The target is an NADPH-dependent FMN reductase-like domain-containing protein from a Chloroflexota bacterium.

Target sequence: MKKVFTLILASPFPQSSSEKIARQLEASLSTDWTFEEIDLSTLPADDLLLRTKTPSEKFNHSIKKIINSDLIIIATPTYRATYTGLLKVFFDLLPQDCLKGKTSMLIQTGGSPDHFLSIEMGLVPLVRSLGSNIISQTIYASPLDWDKSGEISIELSSKISSASIEIQKQI

Starting minibinder: MTRAEYLVKVGKKFSKRHPQFDLDFLLADIEAAEESPDEEENLEELKSTVGELVMDVGDFDVLNVR

The predicted pose of the binder on its target:
Amino acid sequence: MKKVFTLILASPFPQSSSEKIARQLEASLSTDWTFEEIDLSTLPADDLLLRTKTPSEKFNHSIKKIINSDLIIIATPTYRATYTGLLKVFFDLLPQDCLKGKTSMLIQTGGSPDHFLSIEMGLVPLVRSLGSNIISQTIYASPLDWDKSGEISIELSSKISSASIEIQKQI
Amino acid sequence: MTRAEYLVKVGKKFSKRHPQFDLDFLLADIEAAEESPDEEENLEELKSTVGELVMDVGDFDVLNVR
């Protein structure tokens, strides 16, 4: 049976740098995976903010994707020293322990290389609170990790490859 | 060119390419920081803010200015 991974895109904007890193990681994984995606910016705001008793089909489908996953890849920019409010409100609505028995890979981007601790101080605790195992080789990236042509640097590409190897060893 | 002039050019280029962002306050802050005794520290914080915008929309060409 094919393993399932789900990419959670937490940026409110399309084609963010965190998404670009996640896409390169996705491409480095074996073709034996079934790929799923949740773009949080496309979820109805009422479902995220109003805690309705009967959320939309789109929101419920997103929860089902997570429940059926073996690997969760979370890609978020840094907003106010942590992850996005979109990610937070979505995670606030997840069932207790819904990531238990699952493995998470964390990707965070920020405007300064000096802010790398944001992933360990914010995103890791958030994800661990739902019971997930976390790939120790997390990825934090800043503008310095892109070259002048707008491509991911060789150094960042190597980190992505190392994360892919670690994922395949654990799953 | 100075660091503040560079950041103004980047911010203006960003604003034209991504008009959904209102950067008037950021650009004013950059100009004011050039005249500050704390110029280096203030400009580094503003550079980080510009970097976050670039990363969030994934448009690195805006960093290439003359």

Every structure here is computed rather than measured, as is every verdict on whether a change strengthens, weakens or preserves binding.

The first mutant carries p.Asn64Glu, in the binder's tail, where the asparagine hydrogen-bonds to the backbone of target Lys148. The swap is predicted to impair binding. The model can no longer place the binder with confidence. Glutamate is longer, negatively charged and unable to donate a hydrogen bond, any of which might unsettle that backbone contact.

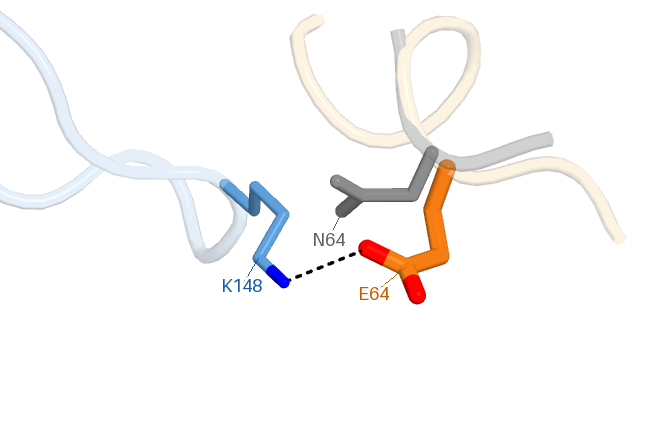
Position 64 in p.Asn64Glu near target Lys148, with the old side chain in gray, the new one in orange and the target in blue. Only one of the repeated predictions is pictured each time, with dashes for its possible hydrogen bonds; some don't hold up in repeat predictions, and the text doesn't count them.

The next mutant combines p.Gly51Pro, p.Met55Gln and p.Asp56Leu in helix 3 with p.Phe60Asn in the loop beyond. Gly51 grazes target Gly111 and Pro143, while Met55 hydrogen-bonds to target Ser17 through backbone atoms and rests against Ser17, Thr109, Ser142, Pro143 and Trp146. Asp56 hydrogen-bonds to target Ser11 and Tyr79, and Phe60 lies against target Ser17 and Trp146. The result is a poorer predicted binder, with no dependable pose. Proline may distort the helix, and the other swaps exchange greasy and polar character, so there are several suspects.

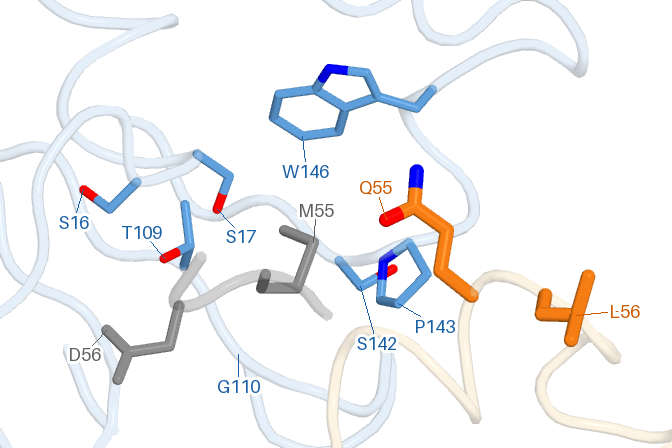
Swaps p.Met55Gln and p.Asp56Leu, overlaid on the earlier pose, near target Ser17, Thr109, Pro143 and Trp146.

On its own, p.Asp56Ala trims the residue that hydrogen-bonds to target Ser11 and Tyr79 and also touches Phe13 and Pro77. This is computed to be unfavorable, and the binder's placement becomes uncertain. Alanine suits a helix well, so the likelier problem is the missing carboxylate, which can accept hydrogen bonds from serine and tyrosine hydroxyls.

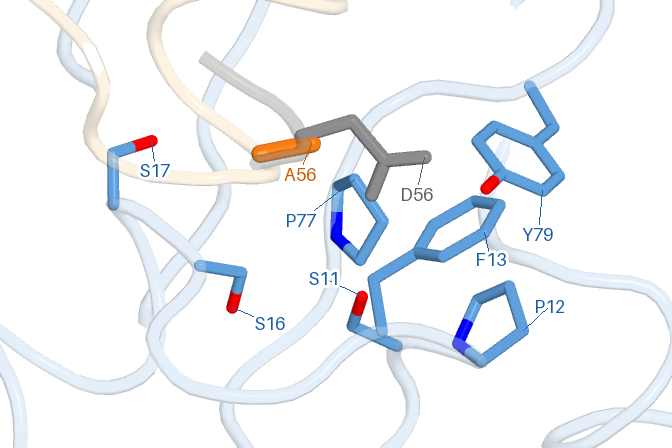
Swap p.Asp56Ala, overlaid on the earlier pose, among target Ser11, Phe13, Pro77 and Tyr79.

Next come p.Phe21Ile, p.Asp56Glu, p.Val57Asp and p.Phe60Met. The binder's loop residue Phe21 leans on target Phe13, and Val57 brushes the target loop from Phe13 to Ser16. Asp56 and Phe60 hold the contacts already described. The mutant is inferior by the score and yields no trustworthy complex. Glutamate keeps the charge at 56 but may overshoot its partners, though the other swaps could equally be responsible.

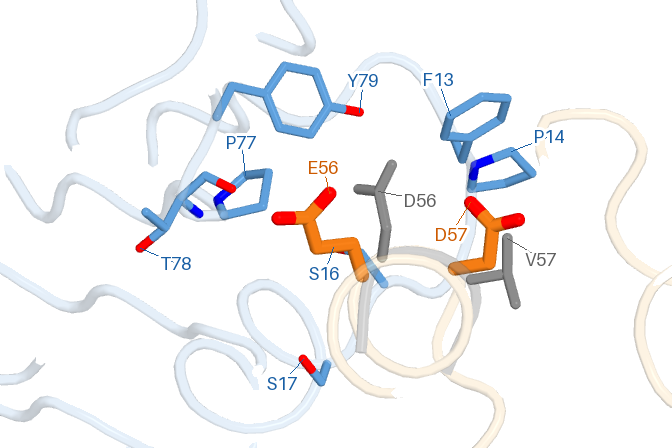
Swaps p.Asp56Glu and p.Val57Asp, overlaid on the earlier pose, near target Phe13, Ser16, Pro77 and Tyr79.

With p.Met55Arg, a charged side chain replaces the methionine nestled against target Thr109, Pro143 and Trp146. The prediction is that this is harmful. No reliable pose emerges, plausibly because this uncharged pocket offers little to compensate for burying a positive charge.

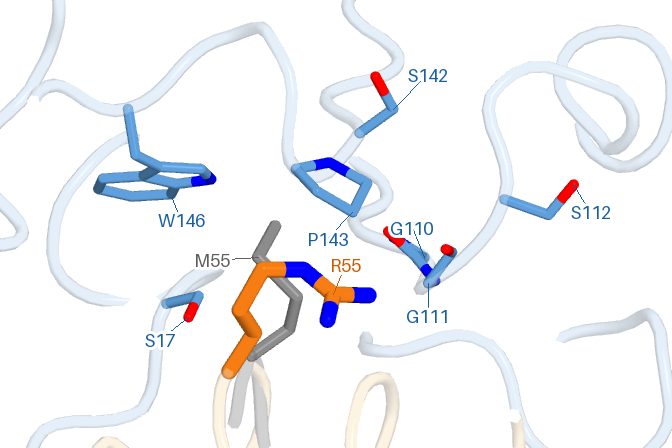
Swap p.Met55Arg beside target Ser17, Gly111, Pro143 and Trp146.

At the same site, p.Met55Phe puts an aromatic ring in that pocket. It makes a poorer predicted binder, again without a settled position on the target. Being hydrophobic is apparently not enough, and methionine's flexible chain may adapt to the site more readily than a rigid ring. The starting design remains the incumbent.

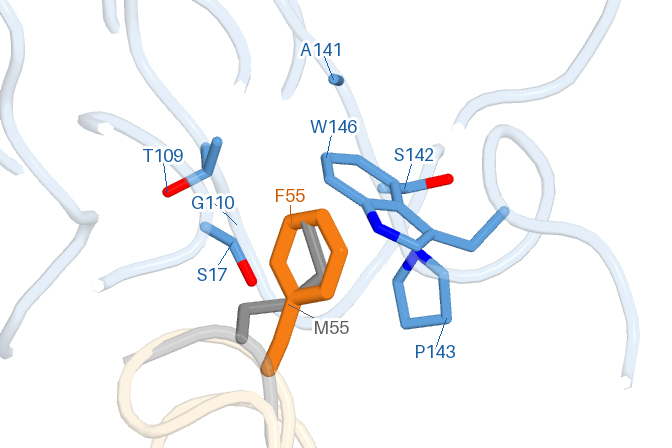
Swap p.Met55Phe beside target Thr109, Ala141, Pro143 and Trp146.

The following mutant brings together p.His18Tyr, p.Gln20Glu, p.Gly51Gln and p.Glu52Asp. The binder's loop residues His18 and Gln20 have no steady contact with the target. In helix 3, Glu52 rests on target Gly111, which Gly51 only skims. This combination is predicted to improve binding greatly and becomes the incumbent.

Asp52 now hydrogen-bonds to the backbone of target Gly111 and touches Thr78. Gln51 settles against target Gly111, while Tyr18 and Glu20 lightly touch target Phe13. Met55 gives up some of its hold on target Ser17 but gains Gly110, Gly111 and Ala141, and Gly58 loses a backbone hydrogen bond to target Lys20. The shorter acid may be better placed to meet the target's backbone, and replacing glycine may steady helix 3, but no swap can be credited alone.

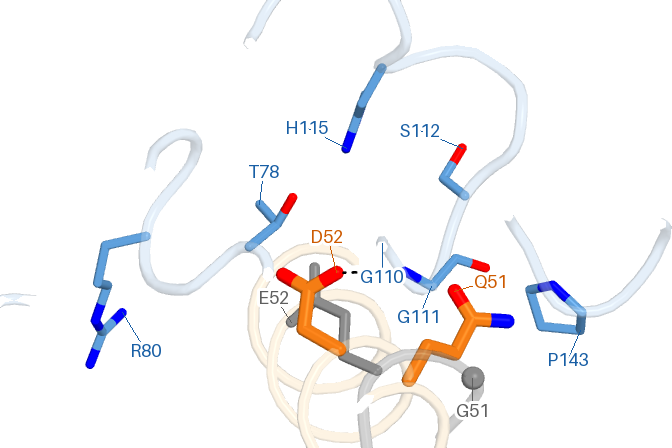
Swaps p.Glu52Asp and p.Gly51Gln near target Thr78, Gly110, Gly111 and Pro143.

Onto this design go p.Tyr18Asn, p.Phe21Glu, p.Asp52Ser and p.Met55Phe. Tyr18 and Phe21 both touch target Phe13, the former only faintly, while Asp52 bonds to target Gly111 and Met55 fills its pocket. The set is computed to be strongly unfavorable, and the binder cannot be placed reliably. Phenylalanine at 55 has already fared poorly alone, and serine may be too short for Asp52's job. Little can be concluded about the loop swaps.

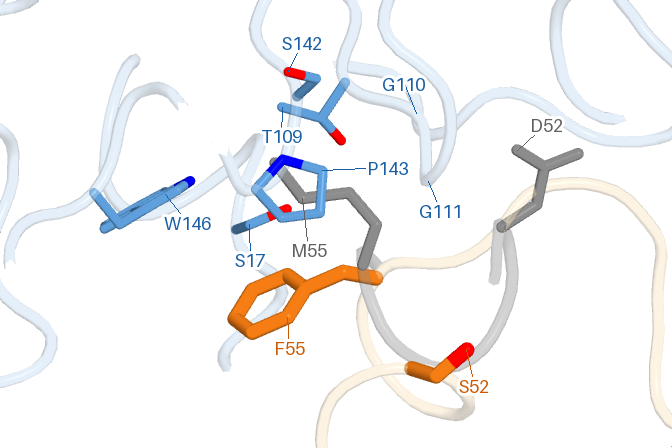
Swaps p.Met55Phe and p.Asp52Ser near target Thr109, Gly111, Pro143 and Trp146.

Another mutant has p.Asp52Gly, p.Asp56Glu, p.Gly58Tyr and p.Phe60Gln. Both aspartates hydrogen-bond to the target, Gly58 sits at the edge of target Ser17, and Phe60 now lies against target Pro143 and Trp146. This is a much poorer predicted binder, with an uncertain pose. Removing one carboxylate and displacing the other probably disrupts the polar anchoring of helix 3, although the loop changes may contribute.

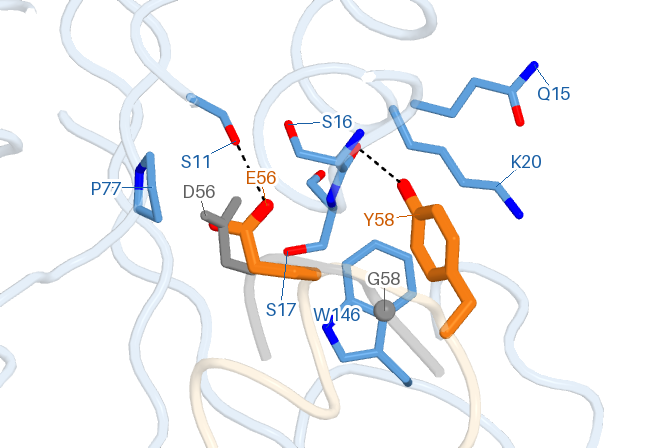
Swaps p.Asp56Glu and p.Gly58Tyr near target Ser11, Ser17, Lys20 and Trp146.

The single swap p.Asp52Gln alters the residue that touches target Thr78 and bonds to the backbone of Gly111. By the score it is far inferior, and no convincing complex forms. Glutamine can hydrogen-bond too, but it is longer and neutral. That suggests the site favors aspartate's short reach, its charge, or both.

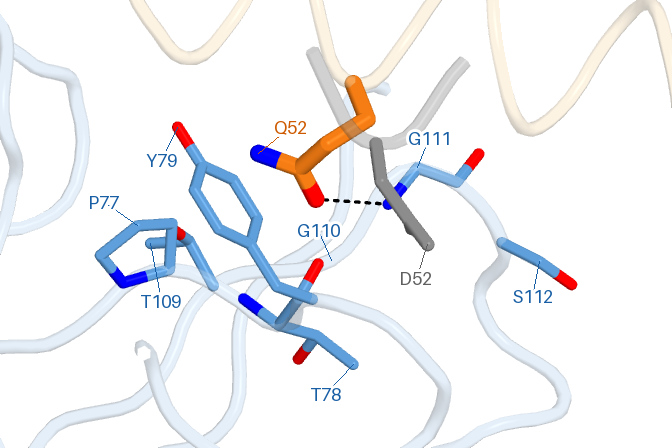
Swap p.Asp52Gln among target Thr78, Tyr79, Gly110 and Gly111.

Now p.Phe21Tyr, p.Glu45Phe, p.Gln51Phe and p.Asp52Glu arrive together. Phe21 contacts target Phe13, Glu45 in helix 3 has no regular partner, and Gln51 and Asp52 both meet target Gly111. They are predicted to impair binding severely, leaving the pose unresolved. Glutamate at 52 was compatible with a pose in the starting design, so its extra length may be only part of the problem, alongside the new aromatic bulk.

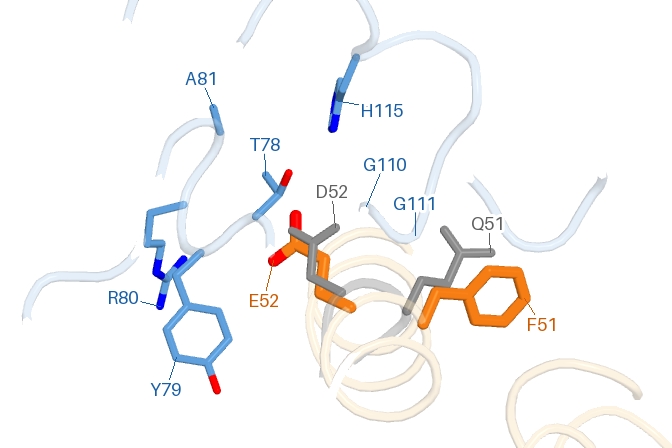
Swaps p.Asp52Glu and p.Gln51Phe near target Thr78, Arg80, Gly111 and His115.

The next set is p.Phe21Val, p.Asp52Ser, p.Val57Met and p.Phe60Leu. Phe21 and Val57 both rest on target Phe13, Asp52 bonds to target Gly111, and Phe60 covers target Pro143 and Trp146. The changes are predicted to be very harmful, and the model finds no firm placement. Losing Asp52 is a reasonable suspect given the glutamine result, but the hydrophobic contacts are reshaped as well.

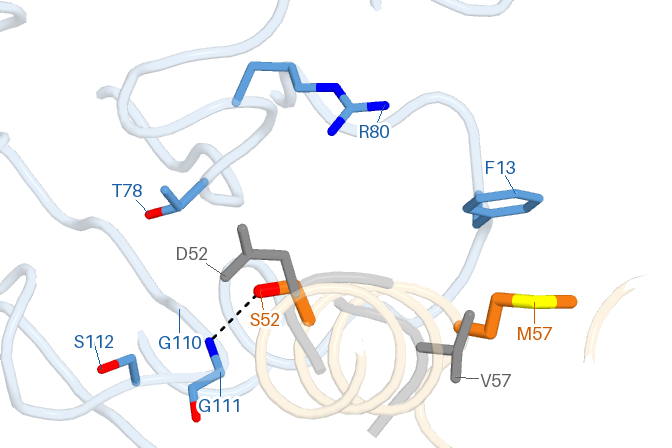
Swaps p.Asp52Ser and p.Val57Met near target Phe13, Thr78 and Gly111.

A further mutant joins p.Phe14Met, p.Phe25Leu, p.Gln51Val and p.Met55Phe. The binder's Phe14, in helix 1, touches target Phe13, whereas Phe25 in helix 2 has no lasting target contact. Gln51 lies against target Gly111, with Met55 in the adjoining pocket. This one is computed to be highly unfavorable.

It does retain a pose, in which Val51 still meets target Gly111 and Phe55 keeps the methionine's contacts, so a ring can fit there. However, binder positions 14, 21 and 56 all let go of target Phe13, and Asp52 loses target Thr78. The cost may lie in this loosening of the surrounding interface.

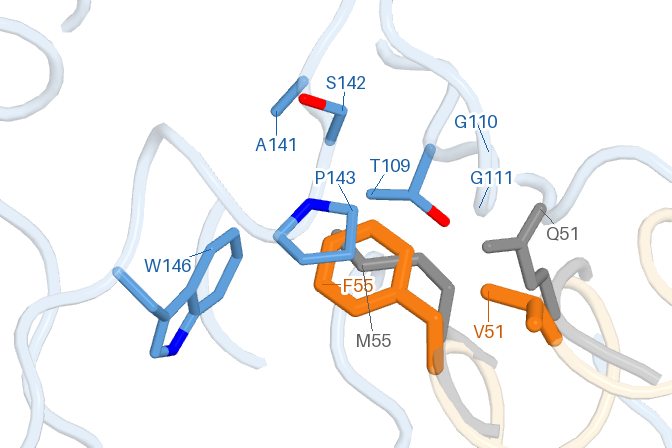
Swaps p.Met55Phe and p.Gln51Val near target Gly111, Ala141, Pro143 and Trp146.

Taken alone, p.Phe21Glu puts an acid in place of the loop ring that leans on target Phe13. The mutant is a far better predicted binder and takes over as the incumbent.

Glu21 touches target Pro12 as well as Phe13. Elsewhere, Leu23 reaches target Phe13 and Phe25 meets target Tyr79 and Arg80, while Asp29 and Glu45 form salt bridges with that arginine. Some contacts lapse, including Met55 with target Ala141 and Phe60 with target Trp146. Glutamate's own contacts hardly explain such a gain; removing the ring may let the loop and helix 2 settle differently. The same swap appeared in an earlier losing mutant, where its companions presumably masked the benefit.

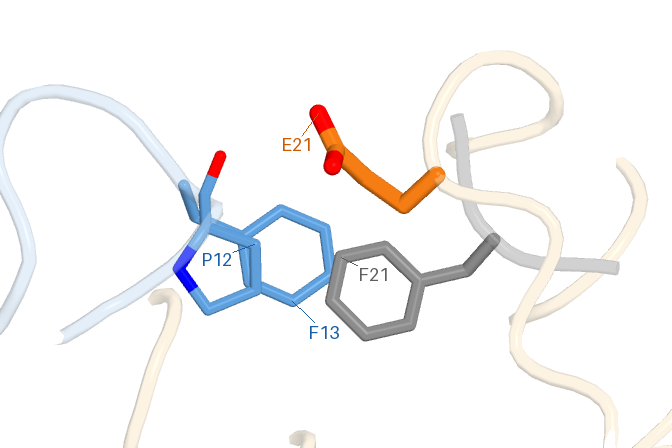
Swap p.Phe21Glu beside target Pro12 and Phe13, with the old binder overlaid on the new pose.

In p.Asp56Tyr, a large ring replaces the acid that bonds to target Ser11 and Tyr79 and sits against Pro77. This is predicted to do great harm to binding, and the pose becomes doubtful. As with alanine, the carboxylate is gone, and tyrosine's distant hydroxyl is unlikely to stand in for it.

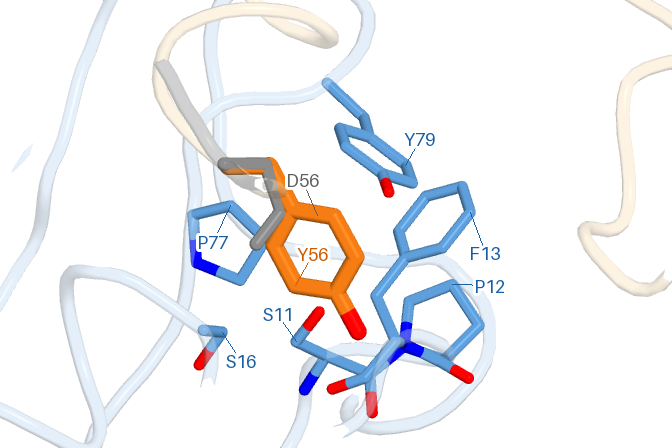
Swap p.Asp56Tyr, overlaid on the earlier pose, among target Ser11, Phe13, Pro77 and Tyr79.

Then come p.Phe14Leu, p.Glu21Lys, p.Glu45Leu and p.Asp56Arg. Phe14 and Glu21 contact target Phe13, Glu45 pairs with target Arg80, and Asp56 bonds to target Ser11 and Tyr79. The mutant is far inferior by the score and has no credible docked position. Reversing the charge at 56 is a likely cause, and leucine at 45 cannot keep the salt bridge, but the effects cannot be separated.

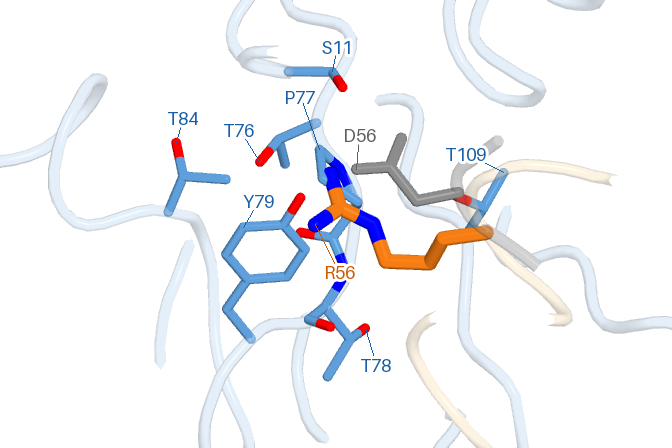
Swap p.Asp56Arg, overlaid on the earlier pose, near target Ser11, Pro77, Thr78 and Tyr79.

Another combination is p.Glu21Asp, p.Phe25Leu, p.Asp29Ile and p.Phe60Gly. Glu21 touches target Pro12 and Phe13, and Phe60 rests on target Pro143. In helix 2, Phe25 lies against target Tyr79 and Arg80, and Asp29 pairs with the arginine. The computed effect is very unfavorable, with no reliable placement. Helix 2 gives up both a ring and a charge facing target Arg80, which may weaken its grip, though the other swaps could matter too.

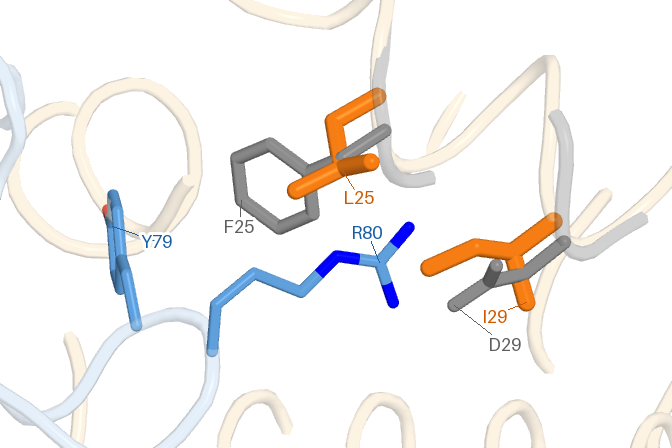
Swaps p.Phe25Leu and p.Asp29Ile, overlaid on the earlier pose, beside target Tyr79 and Arg80.

The swaps p.Tyr18Met, p.Glu21Arg, p.Glu45Gln and p.Val57Leu follow. Tyr18, Glu21 and Val57 all lie against target Phe13, while Glu45 forms its salt bridge to target Arg80. Together they make a much poorer predicted binder.

A pose survives, and Leu57 still touches target Phe13, now joined by the binder's Pro19 and Leu53. Yet Met18, Arg21 and Gln45 make no steady contact, Phe14 and Leu23 leave target Phe13, and Phe25 leaves target Tyr79. The new contacts seem not to make up for the disturbed cluster and the lost salt bridge.

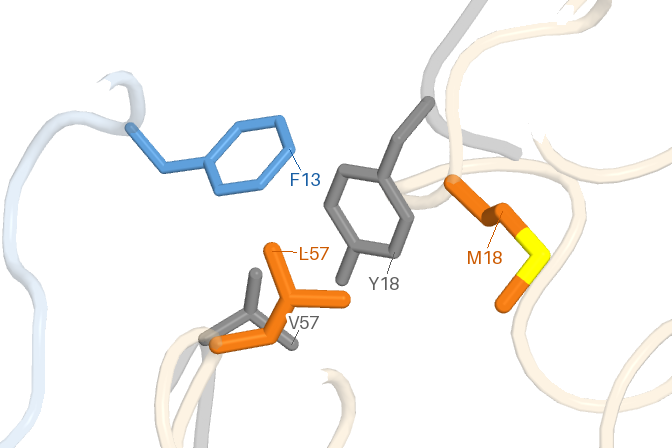
Swaps p.Val57Leu and p.Tyr18Met around target Phe13.

With p.Gly58Val, a branched side chain appears just after helix 3, where glycine only grazes target Ser17. The swap is predicted to impair binding sharply, and the binder's position is no longer well defined. So light a contact does not explain the loss. Perhaps the chain needs glycine's backbone freedom to turn out of the helix.

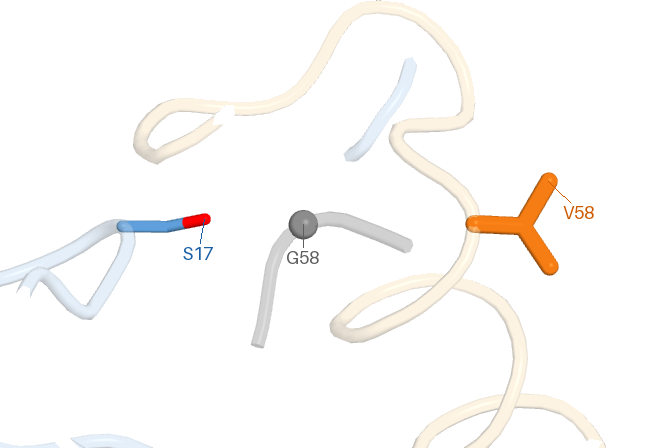
Swap p.Gly58Val, overlaid on the earlier pose, next to target Ser17.

The best design overall carries p.His18Tyr, p.Gln20Glu, p.Phe21Glu, p.Gly51Gln and p.Glu52Asp. It is a far better predicted binder than the start, and its interface is modelled with confidence.

Final sequence: MTRAEYLVKVGKKFSKRYPEEDLDFLLADIEAAEESPDEEENLEELKSTVQDLVMDVGDFDVLNVR

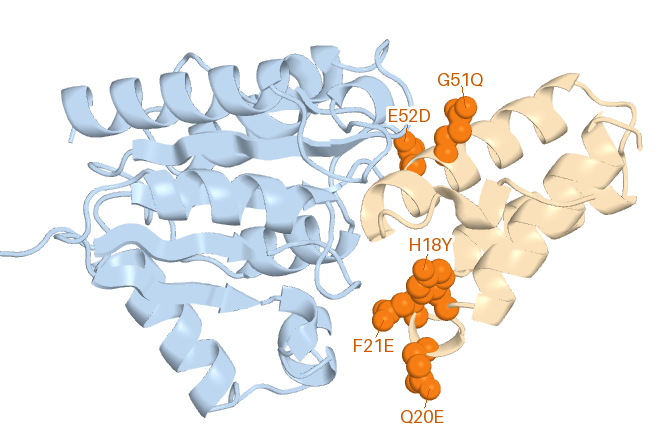
The final complex, with the target in pale blue, the binder in pale orange and the side chains that differ from the start as orange spheres.

Against this target, the predictions favor a helix 3 anchored by short acids and a flexible hydrophobic side chain. Asp52 meets the backbone of target Gly111, Asp56 bonds to target Ser11 and Tyr79, and Met55 fills the pocket bounded by target Thr109, Pro143 and Trp146. Single swaps also support glycine at 58 and glutamate over phenylalanine at 21.

Around that core, the favored design surrounds target Phe13 with Phe14, Tyr18, Glu21, Leu23 and Val57. It offers target Arg80 the ring of Phe25 and the acids Asp29 and Glu45, and sets Gln51 on target Gly111 and Phe60 on target Pro143. Apart from Glu21, none of these is tested alone, so their individual value is less certain.

The predictions argue against losing the carboxylate at 52 or 56, putting arginine or phenylalanine at 55, placing valine at 58, and, judging from the starting design, replacing Asn64 with glutamate.